Nanobody design against small ribosomal subunit protein uS9c from Bryopsidineae

Target sequence: MLSKIGRRKTAIANVLIYEGNGEIVINDLDLETYMQYNPFCIHLINKPFSILGLEGKYRTIIKVSGGGLVGQAEASLLAVARVLEKLNPSYRLILKNKGYLTQNAREKERRKYGLKKARKAPQFSKR

Starting nanobody, numbered sequentially along the chain: QVQLQESGGGLVQAGGSLRLSCAASGNPEDMRSIGWYRQAPGKEREFVAAIARSGYTIYADSVKGRFTISRDNAKNTVYLQMNSLKPEDTAVYYCASRGRKYWGQGTQVTVSS

The two are predicted to dock like this:
Amino acid sequence: MLSKIGRRKTAIANVLIYEGNGEIVINDLDLETYMQYNPFCIHLINKPFSILGLEGKYRTIIKVSGGGLVGQAEASLLAVARVLEKLNPSYRLILKNKGYLTQNAREKERRKYGLKKARKAPQFSKR
Amino acid sequence: QVQLQESGGGLVQAGGSLRLSCAASGNPEDMRSIGWYRQAPGKEREFVAAIARSGYTIYADSVKGRFTISRDNAKNTVYLQMNSLKPEDTAVYYCASRGRKYWGQGTQVTVSS
């Protein structure tokens, strides 16, 4: 059981991850409900698990405060990435290359080139 | 497994109020959060409001300030107080648990203009 903190502007996320069935809970609500079914925010928090092939393997508990939903999702992404890096240091290179271990992830999401790379992200489970 | 039963629907004039109830029973792990959704004819089911066991609440923008969700954990019942109703609130209202894994049968709410 490991926890880490992520920050984005005024948003703060505290993330706790342990072995489980893939459920993600934010402020006592399921992920989709908390994020008001915003697909960008939902995918942002799921991405570290999907790019590492960890779907269904962990239970993630997130406590967020401050900022708006997007800022909270970005803070959560940073915190999740930090926990996963601590759980298995071999994940660090992949997470670092995606920019998930830096507080300035906004730059990568703003670039159109980055959006094209997101479309070409590996679909390991479908190959 | 969770069983959910809605009640309290009906016909009401615009500006009026209704209170919906959702009685829940089953595995407490599957009843951590309970939410209300609605579906108007020919439209997709949409989120209305949700409440966690702790009392934490969230609302769709379209109902903020008019609807209030609450729960009585001792009775395993969630309520949706709907005030200042509009014709566009007309829909079948469903309660659901654990992120829409379990659903009730729905209750009709009709708001006349």

Every structure here was computed, and every gain, loss or tie is an estimate that was never measured.

Round 1. The starting nanobody, the first parent, received R32→V in CDR1 and I58→L in CDR2. It had no reliable placement on the target, so neither old residue had known partners. The pair was expected to make little difference, and the parent stayed. The variant could not be placed reliably either, which left no contacts by which to judge the lost charge or the reshaped aliphatic side chain.

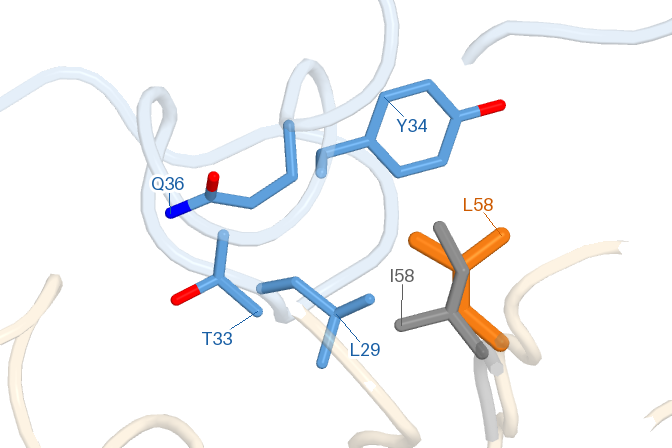
The binder's I58→L change near target L29, T33, Y34 and Q36, with the old side chain in gray, the new one in orange and target residues in blue. Dashes in these pictures mark polar contacts in a single prediction; the text goes by what most predictions agree on, which may be fewer bonds.

Round 2. Two binder arginines, neither with assignable contacts, were replaced: R53→S in CDR2 and R98→H in CDR3. Together the changes were expected to help, and the variant became the parent. The nanobody now had a defined position, with H98 hydrogen-bonded to target E23 and resting against target L29 and D30. S53 made no consistent contact. Histidine may have suited this partly acidic patch, or removing the long arginine at 53 may have let CDR2 approach, but the two effects could not be separated.

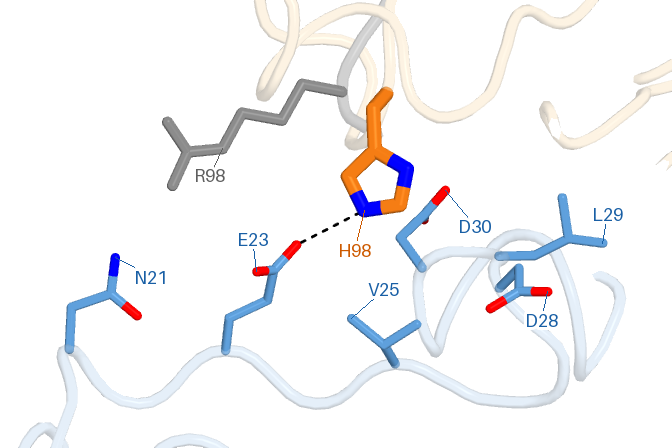
The binder's R98→H change with target N21, E23, V25, D28, L29 and D30.

Round 3. CDR1 took E29→N and S33→T. Binder E29 had formed a salt bridge with target R59 while lying near the like-charged target E23, and binder S33 had only grazed target D28 and L29. This combination was expected to hurt and was dropped. The model no longer settled on a binding position. Asparagine removed a possible repulsion but also the salt bridge, while threonine added a methyl group close to the target surface. Either the lost bridge or the added bulk could have been responsible.

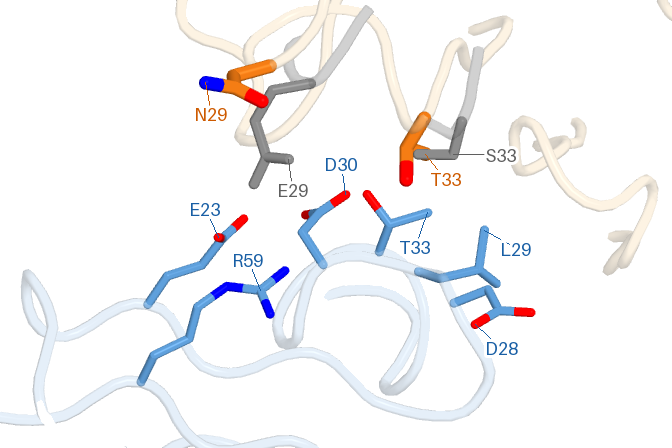
The binder's S33→T and E29→N changes with target E23, D28, L29, D30, T33 and R59.

Round 4. The only change was G99→F in CDR3, where the glycine had made slight contact with target D30. Phenylalanine was expected to help, and it was carried forward in a new parent. Its ring lay against target E23, V25 and D30. Binder R32 gained a salt bridge to target D28 and binder K101 gained one to target E23, although H98 lost its hydrogen bond to that glutamate. The ring probably covered surface that glycine had left open, meeting the valine and the nonpolar stems of the acidic side chains.

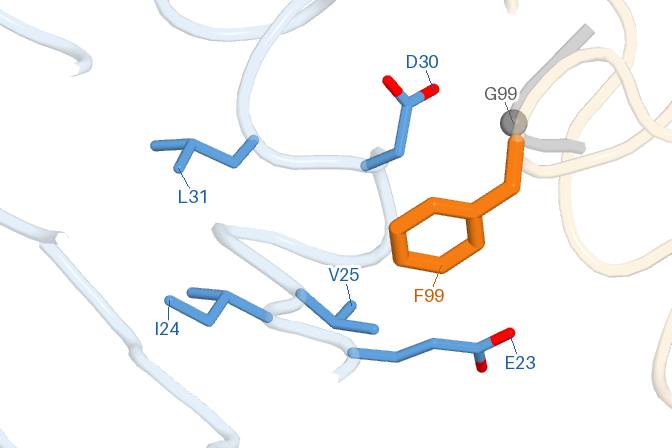
The binder's G99→F change with target E23, I24, V25, D30 and L31.

Round 5. In CDR2, A52→V enlarged a residue that had sat against target D28 and L29. The change was expected to hurt badly, so the parent kept its alanine. No dependable complex emerged. Valine is nonpolar like alanine but branches right next to the backbone, which suggested that the space beside target L29 had room for little more than a methyl group.

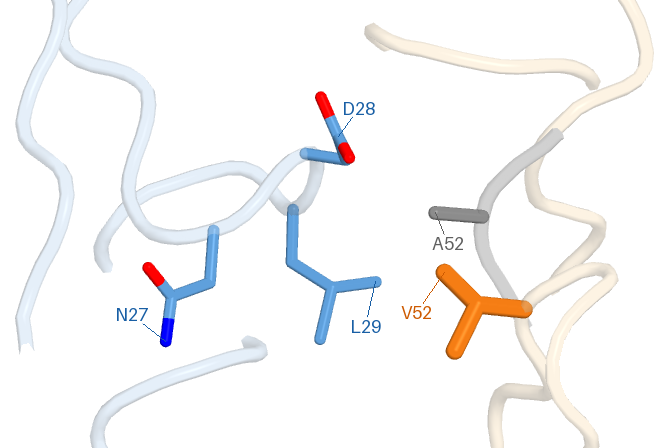
The binder's A52→V change with target N27, D28 and L29.

Round 6. A52→P in CDR2 was combined with F99→H in CDR3. The alanine had touched target D28 and L29, and the phenylalanine target E23, V25 and D30. These changes were expected to hurt severely and were discarded. The variant's position on the target was uncertain. Proline may have crowded the site or bent CDR2, and histidine offered a smaller, more polar ring at a spot that seemed to favor nonpolar cover. Their shares of the loss were unknown.

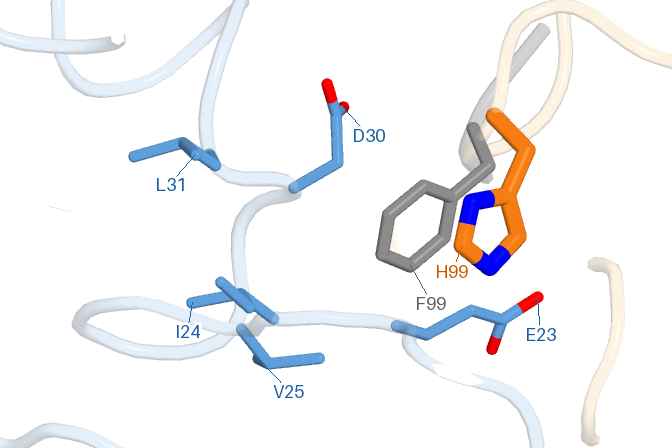
The binder's F99→H change, overlaid on the parent's pose, with target E23, I24, V25, D30 and L31.

Round 7. F99→L, made alone, exchanged the CDR3 ring that lay on target E23, V25 and D30 for a branched aliphatic group. Leucine was expected to hurt a great deal, and the parent was unchanged. L99 still reached target E23 and D30 but missed V25. Binder R32 switched its salt bridge from target D28 to E23, and K101 lost its bridge to E23. Binder H98 left target L29, touching D30 and hydrogen-bonding to E23 instead. Hydrophobicity alone was apparently insufficient at 99, where the reach and flat face of the phenyl ring seemed to matter.

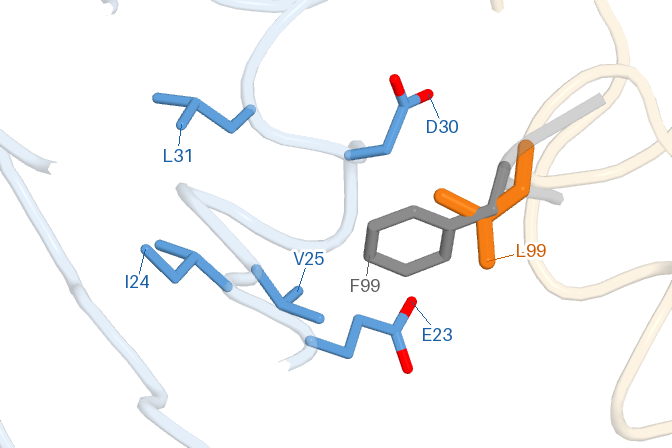
The binder's F99→L change with target E23, I24, V25, D30 and L31.

Round 8. CDR2 received A52→H and Y56→S. A52 had rested on target D28 and L29, while Y56 had lain against target N27, L29 and Y34 and hydrogen-bonded to Y34. The pair was expected to hurt heavily and was not kept. The nanobody could not be docked with any certainty. Histidine probably overfilled the alanine's space, and serine was too short to replace the tyrosine's broad contact, so either could account for the result.

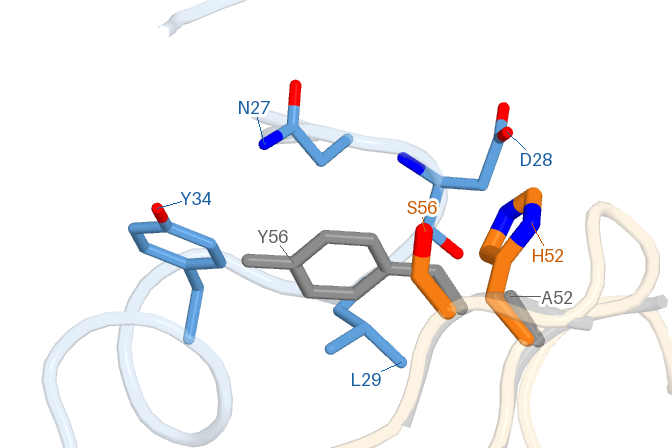
The binder's Y56→S and A52→H changes, overlaid on the parent's pose, with target N27, D28, L29 and Y34.

Round 9. I58→P in CDR2 came with F99→G in CDR3. The isoleucine had contacted target L29, Y34 and Q36, and the phenylalanine target E23, V25 and D30. The variant was expected to hurt binding greatly, and the parent stood. No clear binding position remained. Glycine gave up the ring gained in round 4, but the round 2 design had found a position with G99 and differed from this variant only at 58. That implicated proline as well, perhaps because it lacks a backbone NH and fits poorly into a strand.

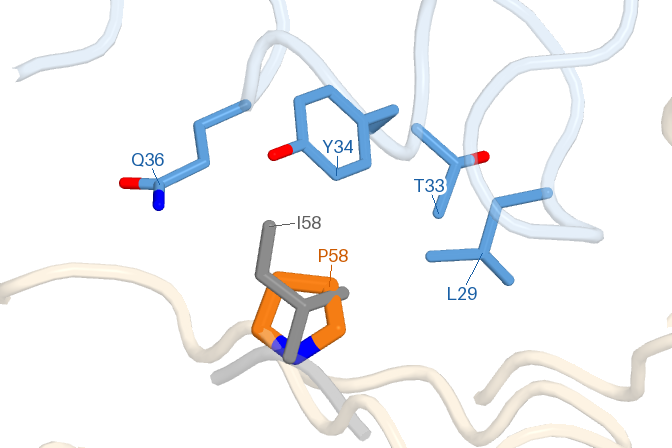
The binder's I58→P change with target L29, T33, Y34 and Q36.

Round 10. I58→Y put an aromatic side chain where the CDR2 isoleucine had met target L29, Y34 and Q36. On its own, this was expected to hurt sharply, and it was set aside. The model gave no trustworthy arrangement of the two chains. The long, rigid tyrosine was probably too large to sit against this part of the target without displacing its neighbors.

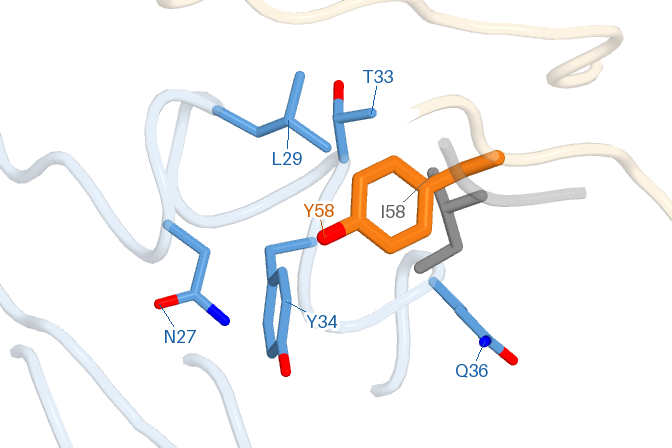
The binder's I58→Y change with target N27, L29, T33, Y34 and Q36.

Round 11. Y56→M and I58→H altered the two CDR2 residues that shared target L29 and Y34. Y56 had also touched target N27 and hydrogen-bonded to Y34, and I58 had reached target Q36. The two changes were expected to hurt considerably, leaving the parent in place. Again there was no reliable complex to inspect. Methionine lacked the tyrosine's ring and hydroxyl, and histidine put a polar ring in place of an aliphatic group. The outcome was consistent with rings fitting poorly at 58, though it did not isolate that effect.

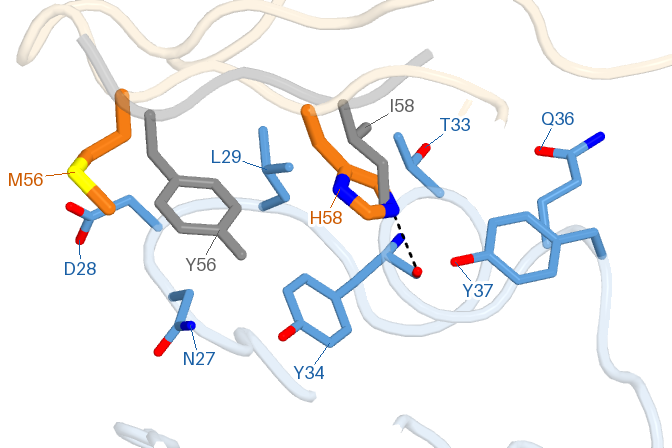
The binder's I58→H and Y56→M changes with target N27, D28, L29, T33, Y34, Q36 and Y37.

Round 12. S54→N lengthened a CDR2 residue that had hydrogen-bonded to target D28. Asparagine was expected to hurt, so serine was retained. N54 preserved the hydrogen bond and also pressed against D28, while binder Y56 lost contact with target N27. The larger side chain may have nudged the loop, but these small differences did not clearly explain the decline.

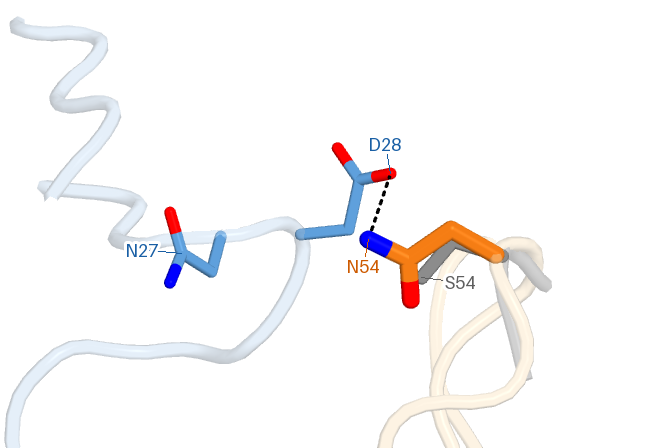
The binder's S54→N change, with the parent overlaid on the variant's pose, beside target N27 and D28.

Round 13. A52→R in CDR2 was paired with R100→S in CDR3. A52 had touched target D28 and L29. R100 had formed salt bridges with target D30 and E32 and hydrogen bonds with target T33 and Y37. The exchange was expected to hurt badly and went no further. The variant had no well-defined place on the target. Serine could supply neither the charge nor the reach of R100, and arginine at 52 was probably too bulky despite the acidic target D28 nearby.

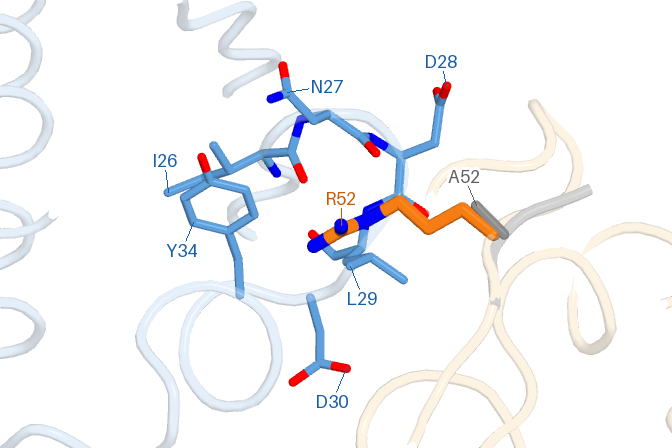
The binder's A52→R change, overlaid on the parent's pose, with target I26, N27, D28, L29, D30 and Y34.

Round 14. The changes were S54→G in CDR2 and F99→I in CDR3. The serine had hydrogen-bonded to target D28, and the phenylalanine had covered target E23, V25 and D30. Jointly they were expected to hurt by a wide margin, and neither was adopted. The predicted placement became unreliable. Isoleucine plausibly shared leucine's limited reach at 99, although glycine also removed a hydroxyl and may have loosened CDR2.

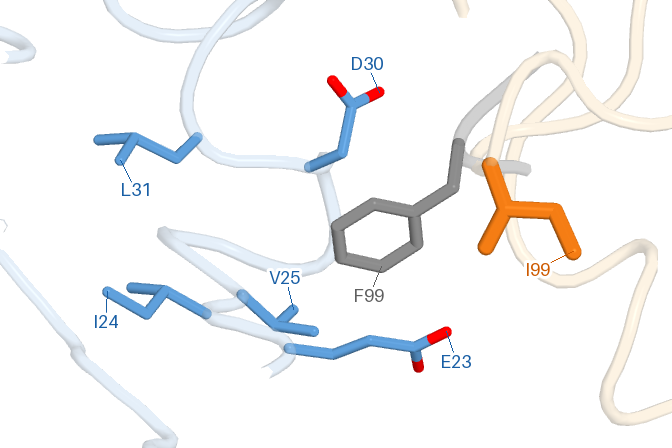
The binder's F99→I change, overlaid on the parent's pose, with target E23, I24, V25, D30 and L31.

Round 15. I58→V shortened the CDR2 residue touching target L29, Y34 and Q36, and H98→R restored the original CDR3 arginine where histidine had rested on target L29. This pair was expected to help and became the parent. V58 touched only target Q36. R98 stretched across target V25, L29 and D30 and hydrogen-bonded to the backbone of D28, despite lying near the positive target R59. Binder S33 now packed against target L29, F99 reached target I24, and R32 no longer sat close to target R59. Binder S54 lost its hydrogen bond to target D28, and Y56 lost target N27. The longer arginine and smaller valine may have let the nanobody settle more closely, though neither was tested alone. The return of R98 also hinted that R53→S had mattered in round 2.

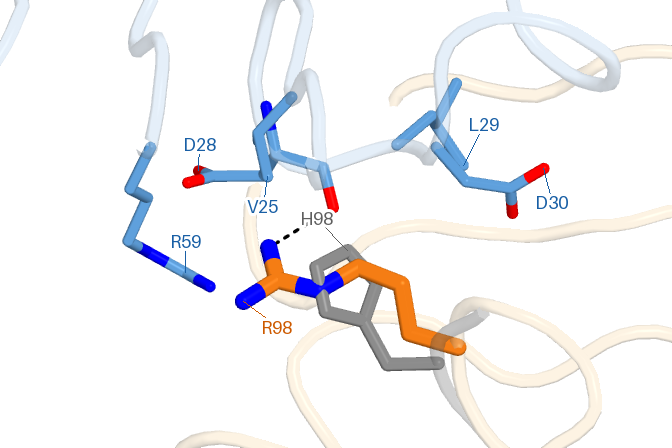
The binder's H98→R change, with the parent overlaid on the variant's pose, beside target V25, D28, L29, D30 and R59.

Round 16. CDR3 took F99→H and R100→A. F99 had lain on target E23, I24, V25 and D30, while R100 had bridged to target D30 and E32 and hydrogen-bonded to target T33 and Y37. The changes were expected to hurt, and the parent was kept. The nanobody shifted. H99 hydrogen-bonded to target E23 and touched D30, but A100 only brushed target Y37 and R127. Binder framework residues Y37 and F47 gained packing against target Y37 and Q36, respectively, and binder E29 moved near the like-charged target E23. Binder S33 and Y56 lost target L29, and R98 lost target V25. The new contacts probably could not make up for the missing salt bridges and nonpolar cover.

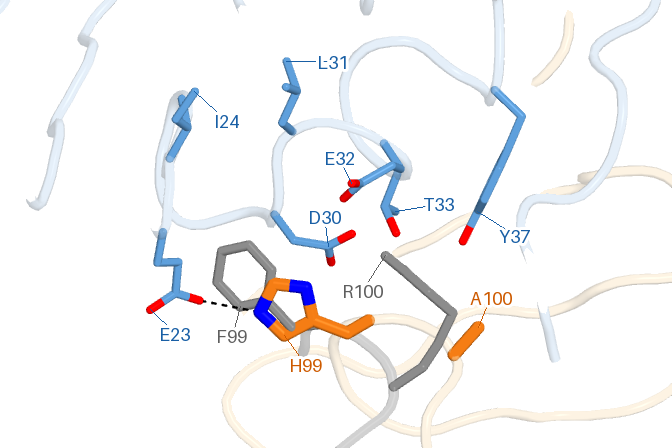
The binder's F99→H and R100→A changes with target E23, I24, D30, L31, E32, T33 and Y37.

The best design was the round 15 variant, which differed from the start by R53→S, I58→V and G99→F. It had a confidently modelled interface and was predicted to bind far better than the starting nanobody.

Final sequence: QVQLQESGGGLVQAGGSLRLSCAASGNPEDMRSIGWYRQAPGKEREFVAAIASSGYTVYADSVKGRFTISRDNAKNTVYLQMNSLKPEDTAVYYCASRFRKYWGQGTQVTVSS

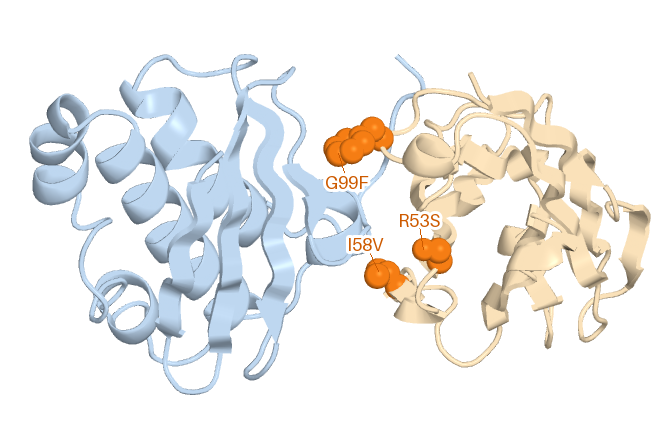
The whole final complex, with the target in pale blue, the binder in pale orange and the side chains that differ from the start as orange spheres.

Against this target, the predictions favored a binder covering the stretch from E23 to Y37, led by CDR3. Position 99 did best with phenylalanine over target E23, I24, V25 and D30. Long, positive side chains flanked it: R98 along target V25, L29 and D30, R100 paired with target D30 and E32, and K101 paired with target E23. Around target L29, the favored arrangement was small binder residues, S33 and A52, with the aromatic Y56 also reaching target Y34. Position 58 suited a compact aliphatic residue near target Q36, and the best design had serines at 53 and 54. From the binder framework, F47 packed against target T33 and Y37, and Y37 hydrogen-bonded to target Y37.

Single changes argued against valine at 52, asparagine at 54, tyrosine at 58 and leucine at 99, and the round 9 comparison against proline at 58. On the weaker evidence of paired changes, the predictions also disfavored other large residues at 52 and the loss of Y56 or R100.